# Editing a helical minibinder against a Hungatella helix-turn-helix protein

The target is a DNA-binding helix-turn-helix protein from Hungatella, and the sequence used may be just one domain of it.

Target sequence: MGKNRIYSLRRQKKIPQALLGDLLGVSQQTVSKIESQPIPDISSELLCRIADYFGVTADYLMERSEQSCDFNFADMDPREIGECLTPADKKMWLEMGIRLAGNEFMAKHKKKSGK

Starting binder: SAELHRQIRAILQQMLRLSDQADRQVDALAARHDREMAAARARGPGGRAEQRRLKRQLYRGWLAIMRDLERRLQPLIRRFNAVARRLVAEHRAS

The predicted pose of the binder on its target:
């Protein structure tokens, strides 16, 4: 199936479709439909709520920008760590950062370490 | 050193395994919820109380999985940071 950025963020945050629907105030069917569209056909109000929930811009959700998550679960400059890692280890490190970006655990580690 | 790189790799691999396990747990929870909700909706108005219970159950089950994942990841993040500091210090010295 087509995998848009809303689908990817929901998976990263490990949220069931039904639960995301409850959090957004829409049906699970509506969430499934939104996630299957290459570019979501939704109201600006719903788009903004989704953007706020995931901590991204509406432009990112609409694929108009490449706003990256700057999550880094290490407590030091990500550039310093990245230069020390093998390519394989760096890939795993970045993957874990992506997986943590959209859930409660991420919020506890997001702040100063990555900026 | 080769030892520090080995430790970093092992920590990252373990973190990814825990995350994958949590993904499978959430997927199983969601599948069960979807079946039970479909059954509750098929009962019409008489199933609305059950639907509300199922929503609460889904949230609580999801939260339990996420809290368990966080609990298991915390020591690995601490170990990652300790080893990463040593690896960066070695790199600066070379």
């Amino acid at each position: 199936m087509g995998k848009n950025r809303i689908y990817s963020l929901r998976r990263q945050k490990k949220i069931p479709q039904a639960l995301l629907g409850d959090l957004l105030g829409v049906s699970q069917q509506t969430v499934s439909k939104i996630e299957s569209q290459p570019i979501p056909d939704i109201s600006s109000e719903l788009l903004c709520r989704i953007a706020d929930y995931f901590g991204v811009t509406a432009d990112y959700l609409m694929e108009r920008s490449e706003q990256s998550c700057d999550f880094n679960f290490a407590d030091m400059d990500p550039r310093e760590i990245g230069e020390c890692l093998t390519p394989a280890d760096k890939k795993m490190w970045l993957e874990m950062g992506i997986r943590l970006a959209g859930n409660e655990f991420m919020a506890k580690h997001k702040k100063k370490s990555g900026k | 050193s080769a030892e520090l790189h080995r430790q970093i790799r092992a920590i990252l691999q373990q973190m990814l395994r825990l995350s994958d396990q949590a993904d499978r747990q959430v997927d199983a929870l969601a599948a069960r919820h979807d079946r039970e909700m479909a059954a509750a909706r098929a009962r019409g108005p008489g199933g609305r109380a059950e639907q509300r219970r199922l929503k609460r159950q889904l949230y609580r089950g999801w939260l339990a999985i996420m809290r368990d994942l966080e609990r298991r990841l915390q020591p690995l993040i601490r170990r990652f940071n300790a080893v990463a500091r040593r690896l960066v210090a070695e790199h600066r010295a070379s």

The site spans two parts of the target chain. One runs from R11 to Q28 and includes a loop carrying K14, I15 and P16. The other runs from F73 to H109 and mixes nonpolar side chains with charged ones. The 94-residue binder lies across both with two helices.

Every structure and binding outcome here comes from computation rather than experiment. Each variant makes one edit to the template, the best design so far, which at first is the starting binder.

## Variant 1: V26D

Binder V26, in helix 1, packs against target K14 and P16. The predicted interface for V26D is far worse than the template's, and the edit is dropped. The aspartate keeps K14 but loses P16, the pose shifts, and binder S19 loses its hydrogen bonds to target K14. A carboxylate is probably a poor partner for the nonpolar proline ring.

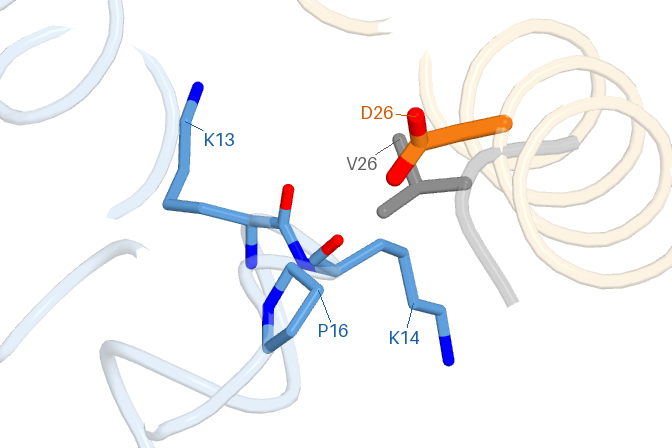
V26D near target K13, K14 and P16, with the old side chain in gray, the new one in orange and target residues in blue. These views use one predicted model apiece and draw its polar contacts as dashes; only those that persist from model to model count as bonds in the text.

## Variant 2: W62Y

Binder W62, in helix 2, hydrogen-bonds to the backbone of target K14 and rests on I15, P16 and L19. Modelling shows W62Y hurting binding badly, so tryptophan stays. Tyrosine keeps that packing but bonds to the target K13 backbone instead, while binder K55 and L58 lose packing contacts. Reaching a different backbone partner may pull helix 2 out of its best fit.

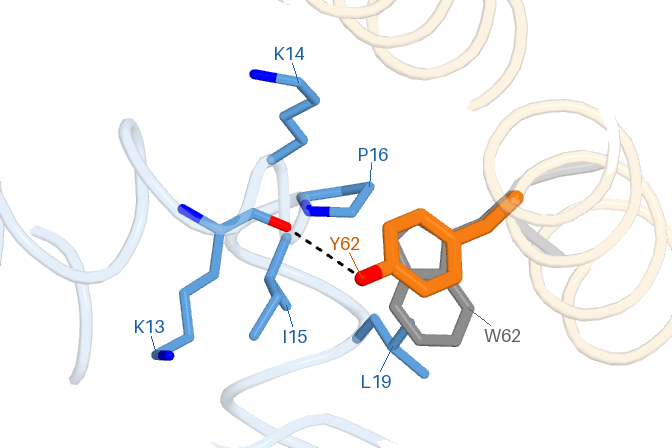
W62Y with target K13, K14, I15, P16 and L19.

## Variant 3: L87M

Binder L87, late in helix 2, touches target C84. L87M seems to leave predicted affinity intact, and the template is unchanged. Methionine holds C84 and also reaches target L85, so one nonpolar side chain apparently substitutes for another, with no clear reward for the extra contact.

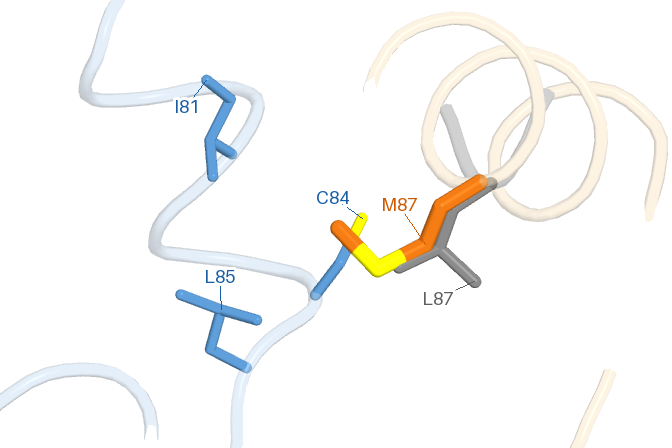
L87M with target I81, C84 and L85.

## Variant 4: N81Y

Binder N81, in helix 2, lies against target A74 and D75 and hydrogen-bonds to the D75 backbone. The computed effect of N81Y on binding is strongly detrimental, and it is discarded. Tyrosine bonds to the target F73 backbone and packs on F73 and I81, but binder M15 and F80 both lose F73. The large ring seems to disrupt the existing packing around this loop.

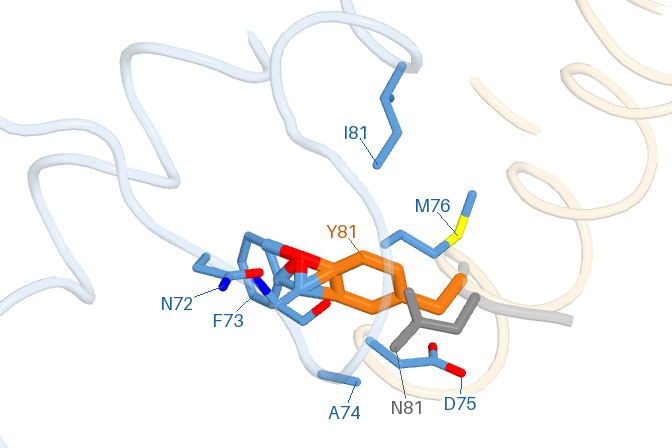
N81Y with target F73, A74, D75 and I81.

## Variant 5: A30P

Binder A30, in helix 1, touches target P16. Calculations indicate that A30P strongly disfavors complex formation, so alanine remains. The proline makes no consistent target contact. It also lacks the backbone NH that a helix needs, and probably strains helix 1.

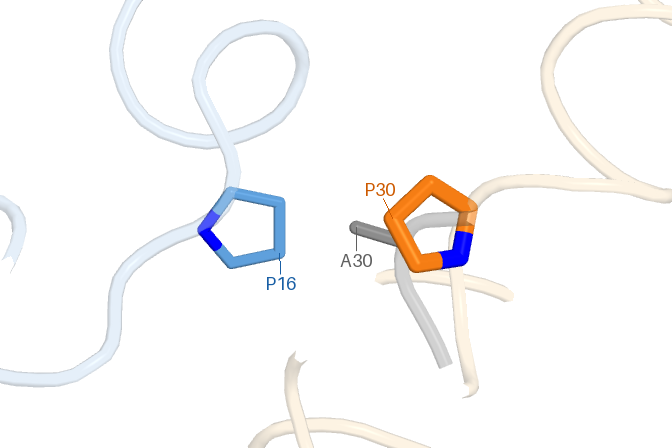
A30P with target P16.

## Variant 6: E70R

Binder E70, in helix 2, packs against target F105. The predicted interface for E70R is worse than the template's, and the edit is set aside. Arginine finds no lasting partner. Losing F105 may explain this, and a positive charge near target K108 could add to the cost.

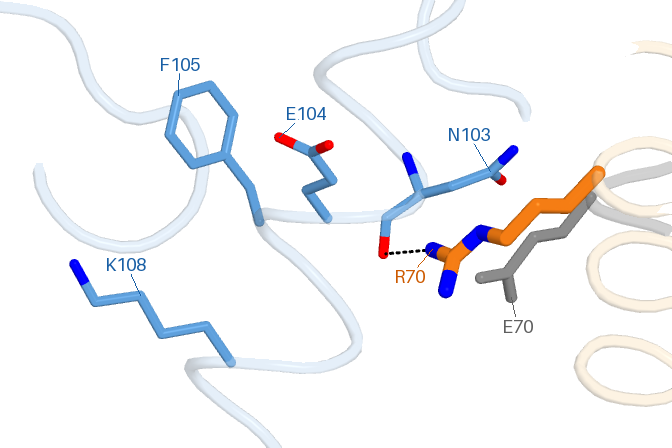
E70R with target N103, E104, F105 and K108.

## Variant 7: D23K

Binder D23, in helix 1, packs on target K14 and forms a salt bridge with it. In the model, D23K hurts binding severely and is not kept. The lysine has no stable target contact, the pose moves, and binder S19 loses its hydrogen bonds to target K14. Reversing the charge likely turns attraction into repulsion.

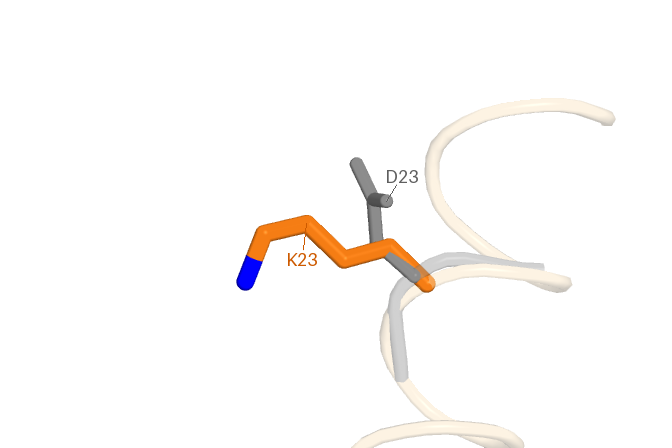
D23K with the old binder laid onto the new pose and no target residue close enough to draw.

## Variant 8: A84I

Binder A84, in helix 2, only grazes target M76. A84I is expected to leave affinity about where it was, so the template stands. Isoleucine packs on target I81, while binder R85 trades packing on target M76 for D75. There appears to be room for a larger side chain, but little to gain.

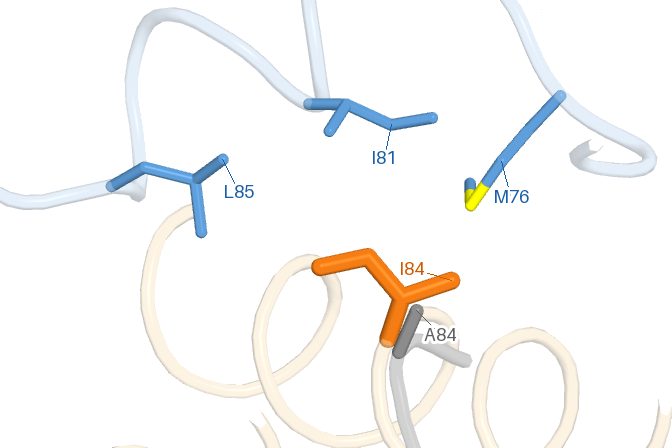
A84I with target M76, I81 and L85.

## Variant 9: V26E

This edit returns to binder V26 and its packing on target K14 and P16. The predicted effect of V26E on binding is highly detrimental, and valine stays. Glutamate forms a salt bridge with target K13 but gives up both original contacts. The pose shifts, and the hydrogen bonds from binder S19 to target K14 break. Both acids lose P16, suggesting that nonpolar packing matters more here than a charge pair.

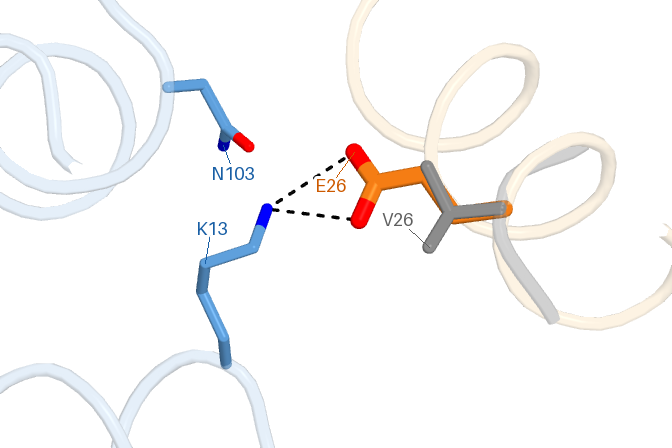
V26E with target K13 and N103, the old binder laid onto the new pose.

## Variant 10: L58F

Binder L58, in helix 2, sits against target P16, A18 and L19. By calculation, L58F disfavors complex formation, and it is dropped. Phenylalanine loses A18, and binder S19 and A22 lose contacts with target K14, although binder Y59 and W62 pick up target M106. The rigid ring may fit this patch less closely than leucine does.

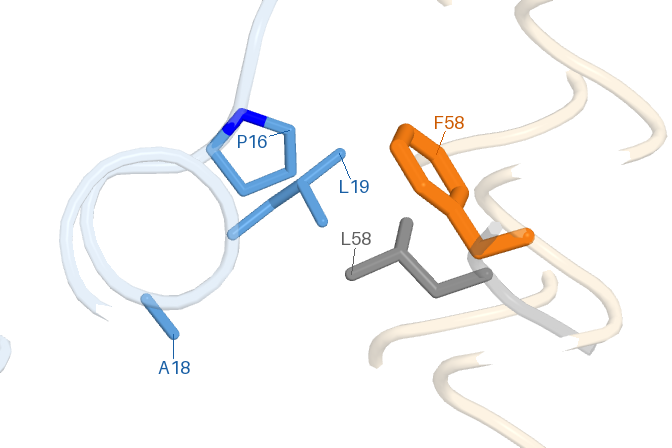
L58F with target P16, A18 and L19.

## Variant 11: S19D

Binder S19, in helix 1, hydrogen-bonds to target K14 and R99 and packs on R99. The predicted interface for S19D is about equal to the template's, so serine is retained. Aspartate forms salt bridges with both residues and touches target M96. The cost of stripping water from the charge may offset these bridges.

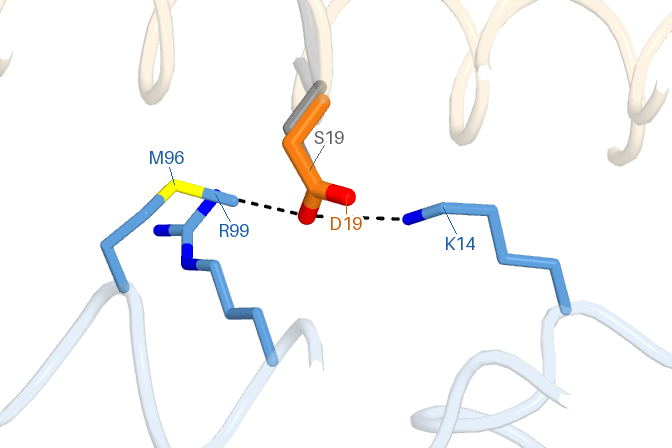
S19D with target K14, M96 and R99.

## Variant 12: L73V

Binder L73, in helix 2, makes only marginal contact with target L100. L73V is predicted to help binding, and it becomes the template. Valine, though smaller, packs properly on L100. Its shorter side chain may let the two surfaces settle closer together.

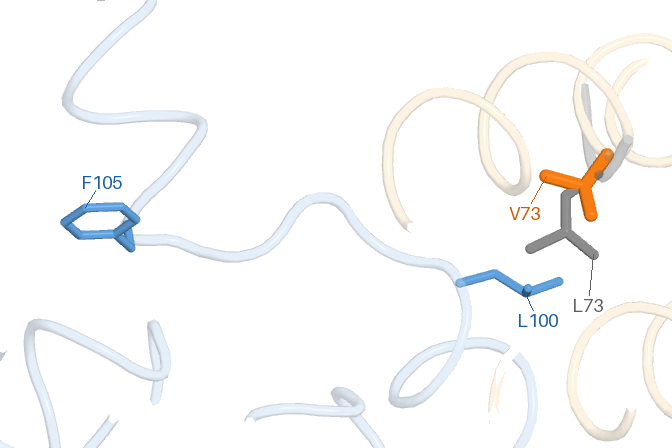
L73V with target L100 and F105.

## Variant 13: L12F

In the new template, binder L12 in helix 1 packs against target M92 and W93. L12F seems to enhance predicted affinity and is carried forward alongside L73V. Phenylalanine keeps both contacts and adds target D89. Binder Q13 and A30 lose packing, and binder D20 loses its salt bridge to target R99. Broader coverage of the methionine and tryptophan surface plausibly outweighs these losses.

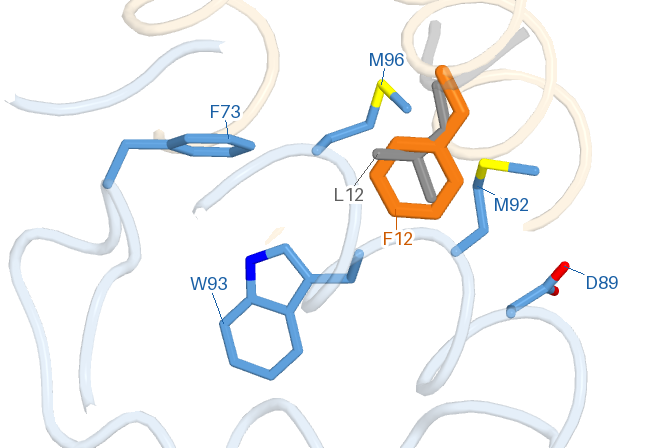
L12F with target F73, D89, M92, W93 and M96.

## Variant 14: I77W

Binder I77, in helix 2, packs on target F73. The modelled effect of I77W on binding is very unfavorable, so isoleucine stays. Tryptophan still touches F73, but binder M15 loses that contact and binder N81 stops packing on target D75. As with N81Y, added bulk near F73 appears to displace neighbors.

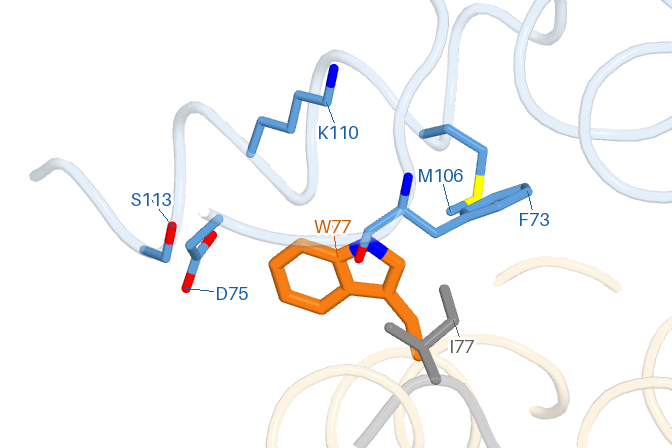
I77W with target F73, D75 and M106.

## Variant 15: L58F

L58F is now tested on the template carrying L12F and L73V, where binder L58 still touches target P16, A18 and L19. Calculations indicate that it strongly disfavors complex formation, and leucine is kept. Again the ring loses A18, and binder S19 and A22 lose contacts with target K14. The repeat suggests a local shape mismatch, which new contacts elsewhere do not repay.

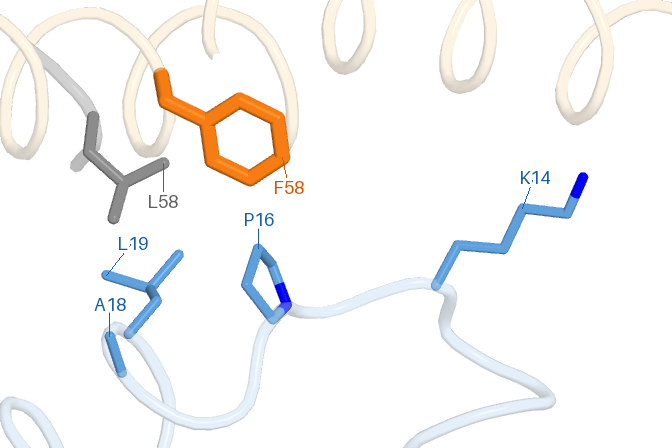
L58F with target K14, P16, A18 and L19.

## Variant 16: L69V

Binder L69, in helix 2, packs against target K14 and L100. The predicted interface for L69V roughly matches the template's, and the edit is not adopted. Valine merely brushes L100, while binder S19 gains that contact. This may compensate, or L69 may simply contribute little.

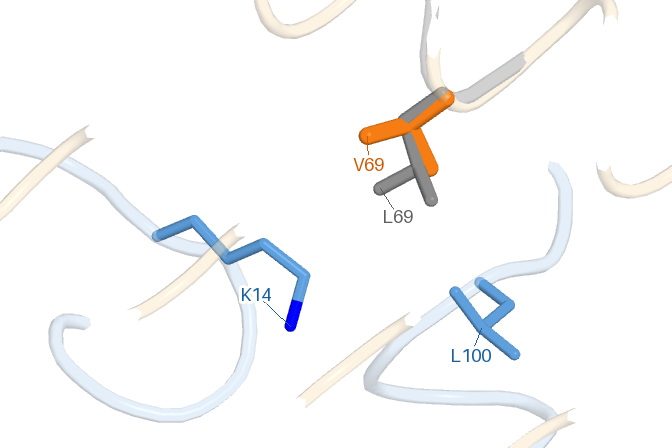
L69V with target K14 and L100.

## Variant 17: L87V

The edit again replaces binder L87, which rests on target C84. L87V neither helps nor hurts computed binding, so the template holds. Valine keeps C84. Together with L87M, this suggests that size matters little here among these nonpolar side chains.

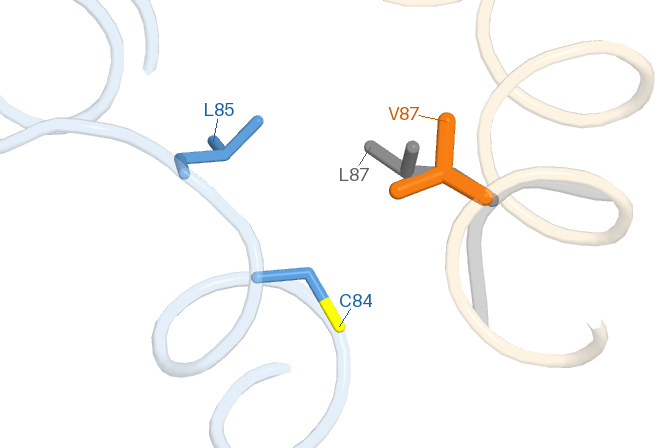
L87V with target C84 and L85.

## Variant 18: M15K

Binder M15, in helix 1, lies among target F73, M96 and L100. M15K is expected to diminish affinity sharply and is discarded. Lysine touches the same residues, but probably pays heavily for placing a charge in nonpolar surroundings. Binder D23 also loses its salt bridge to target R99, and binder L69 loses target L100.

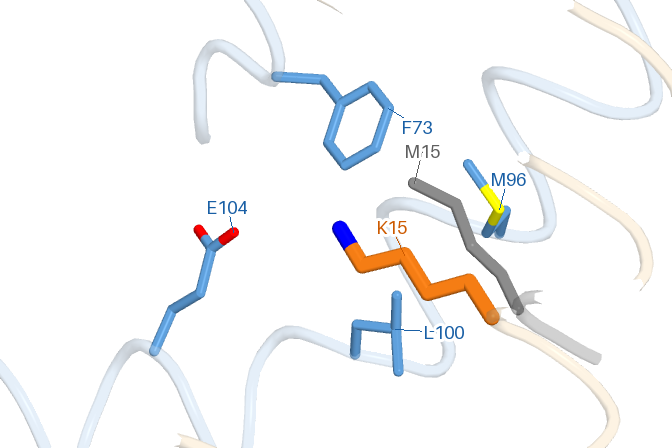
M15K with target F73, M96, L100 and E104.

## Variant 19: L87R

Binder L87, packed on target C84, now becomes arginine. The predicted effect of L87R on binding is severely detrimental, so leucine remains. Arginine keeps C84 and hydrogen-bonds to its backbone, but binder V88 loses target I81, and the salt bridge from binder D23 to target R99 disappears. Since methionine and valine are tolerated, the charge or bulk of arginine is the likely cause.

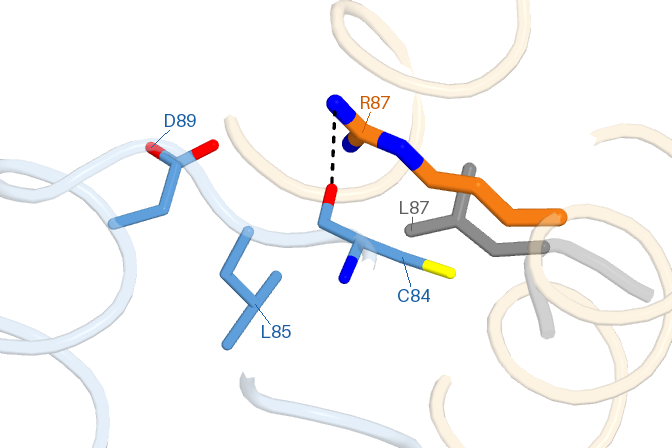
L87R with target C84, L85 and D89.

## The best design

The best design is variant 13, which carries L73V and L12F. Its predicted binding is far better than the starting binder's, and its interface is modelled with confidence.

Final binder: SAELHRQIRAIFQQMLRLSDQADRQVDALAARHDREMAAARARGPGGRAEQRRLKRQLYRGWLAIMRDLERRVQPLIRRFNAVARRLVAEHRAS

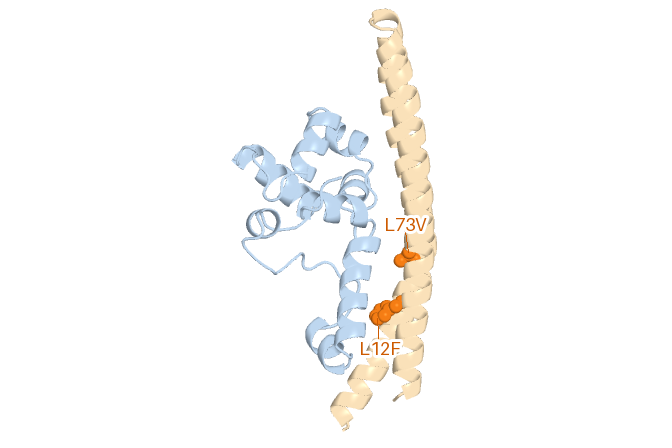
The final complex, with the target in pale blue, the binder in pale orange and the side chains that differ from the start as orange spheres.

## What this target wants

At the target's K14 to L19 stretch, the predictions favor close nonpolar packing from binder V26 and L58, with W62 also bonding to the K14 backbone. They favor an acid at binder position 23, which pairs with target K14 and R99 in the final model. Serine and aspartate serve about equally at binder position 19.

On the target's nonpolar surface, they favor an aromatic ring at binder position 12 against target M92 and W93, and compact valine at position 73 against target L100. Around target F73, binder M15, I77 and N81 each fare better than the replacement tried. Binder positions 69, 84 and 87 accept the nonpolar swaps tested, without clear gain.

The predictions argue against acids at binder position 26, positive charges at 15, 23, 70 and 87, large rings at 58, 77 and 81, tyrosine at 62 and proline at 30. A new salt bridge or hydrogen bond does not by itself improve predicted binding, particularly when the contacts around target K14 or F73 are disturbed.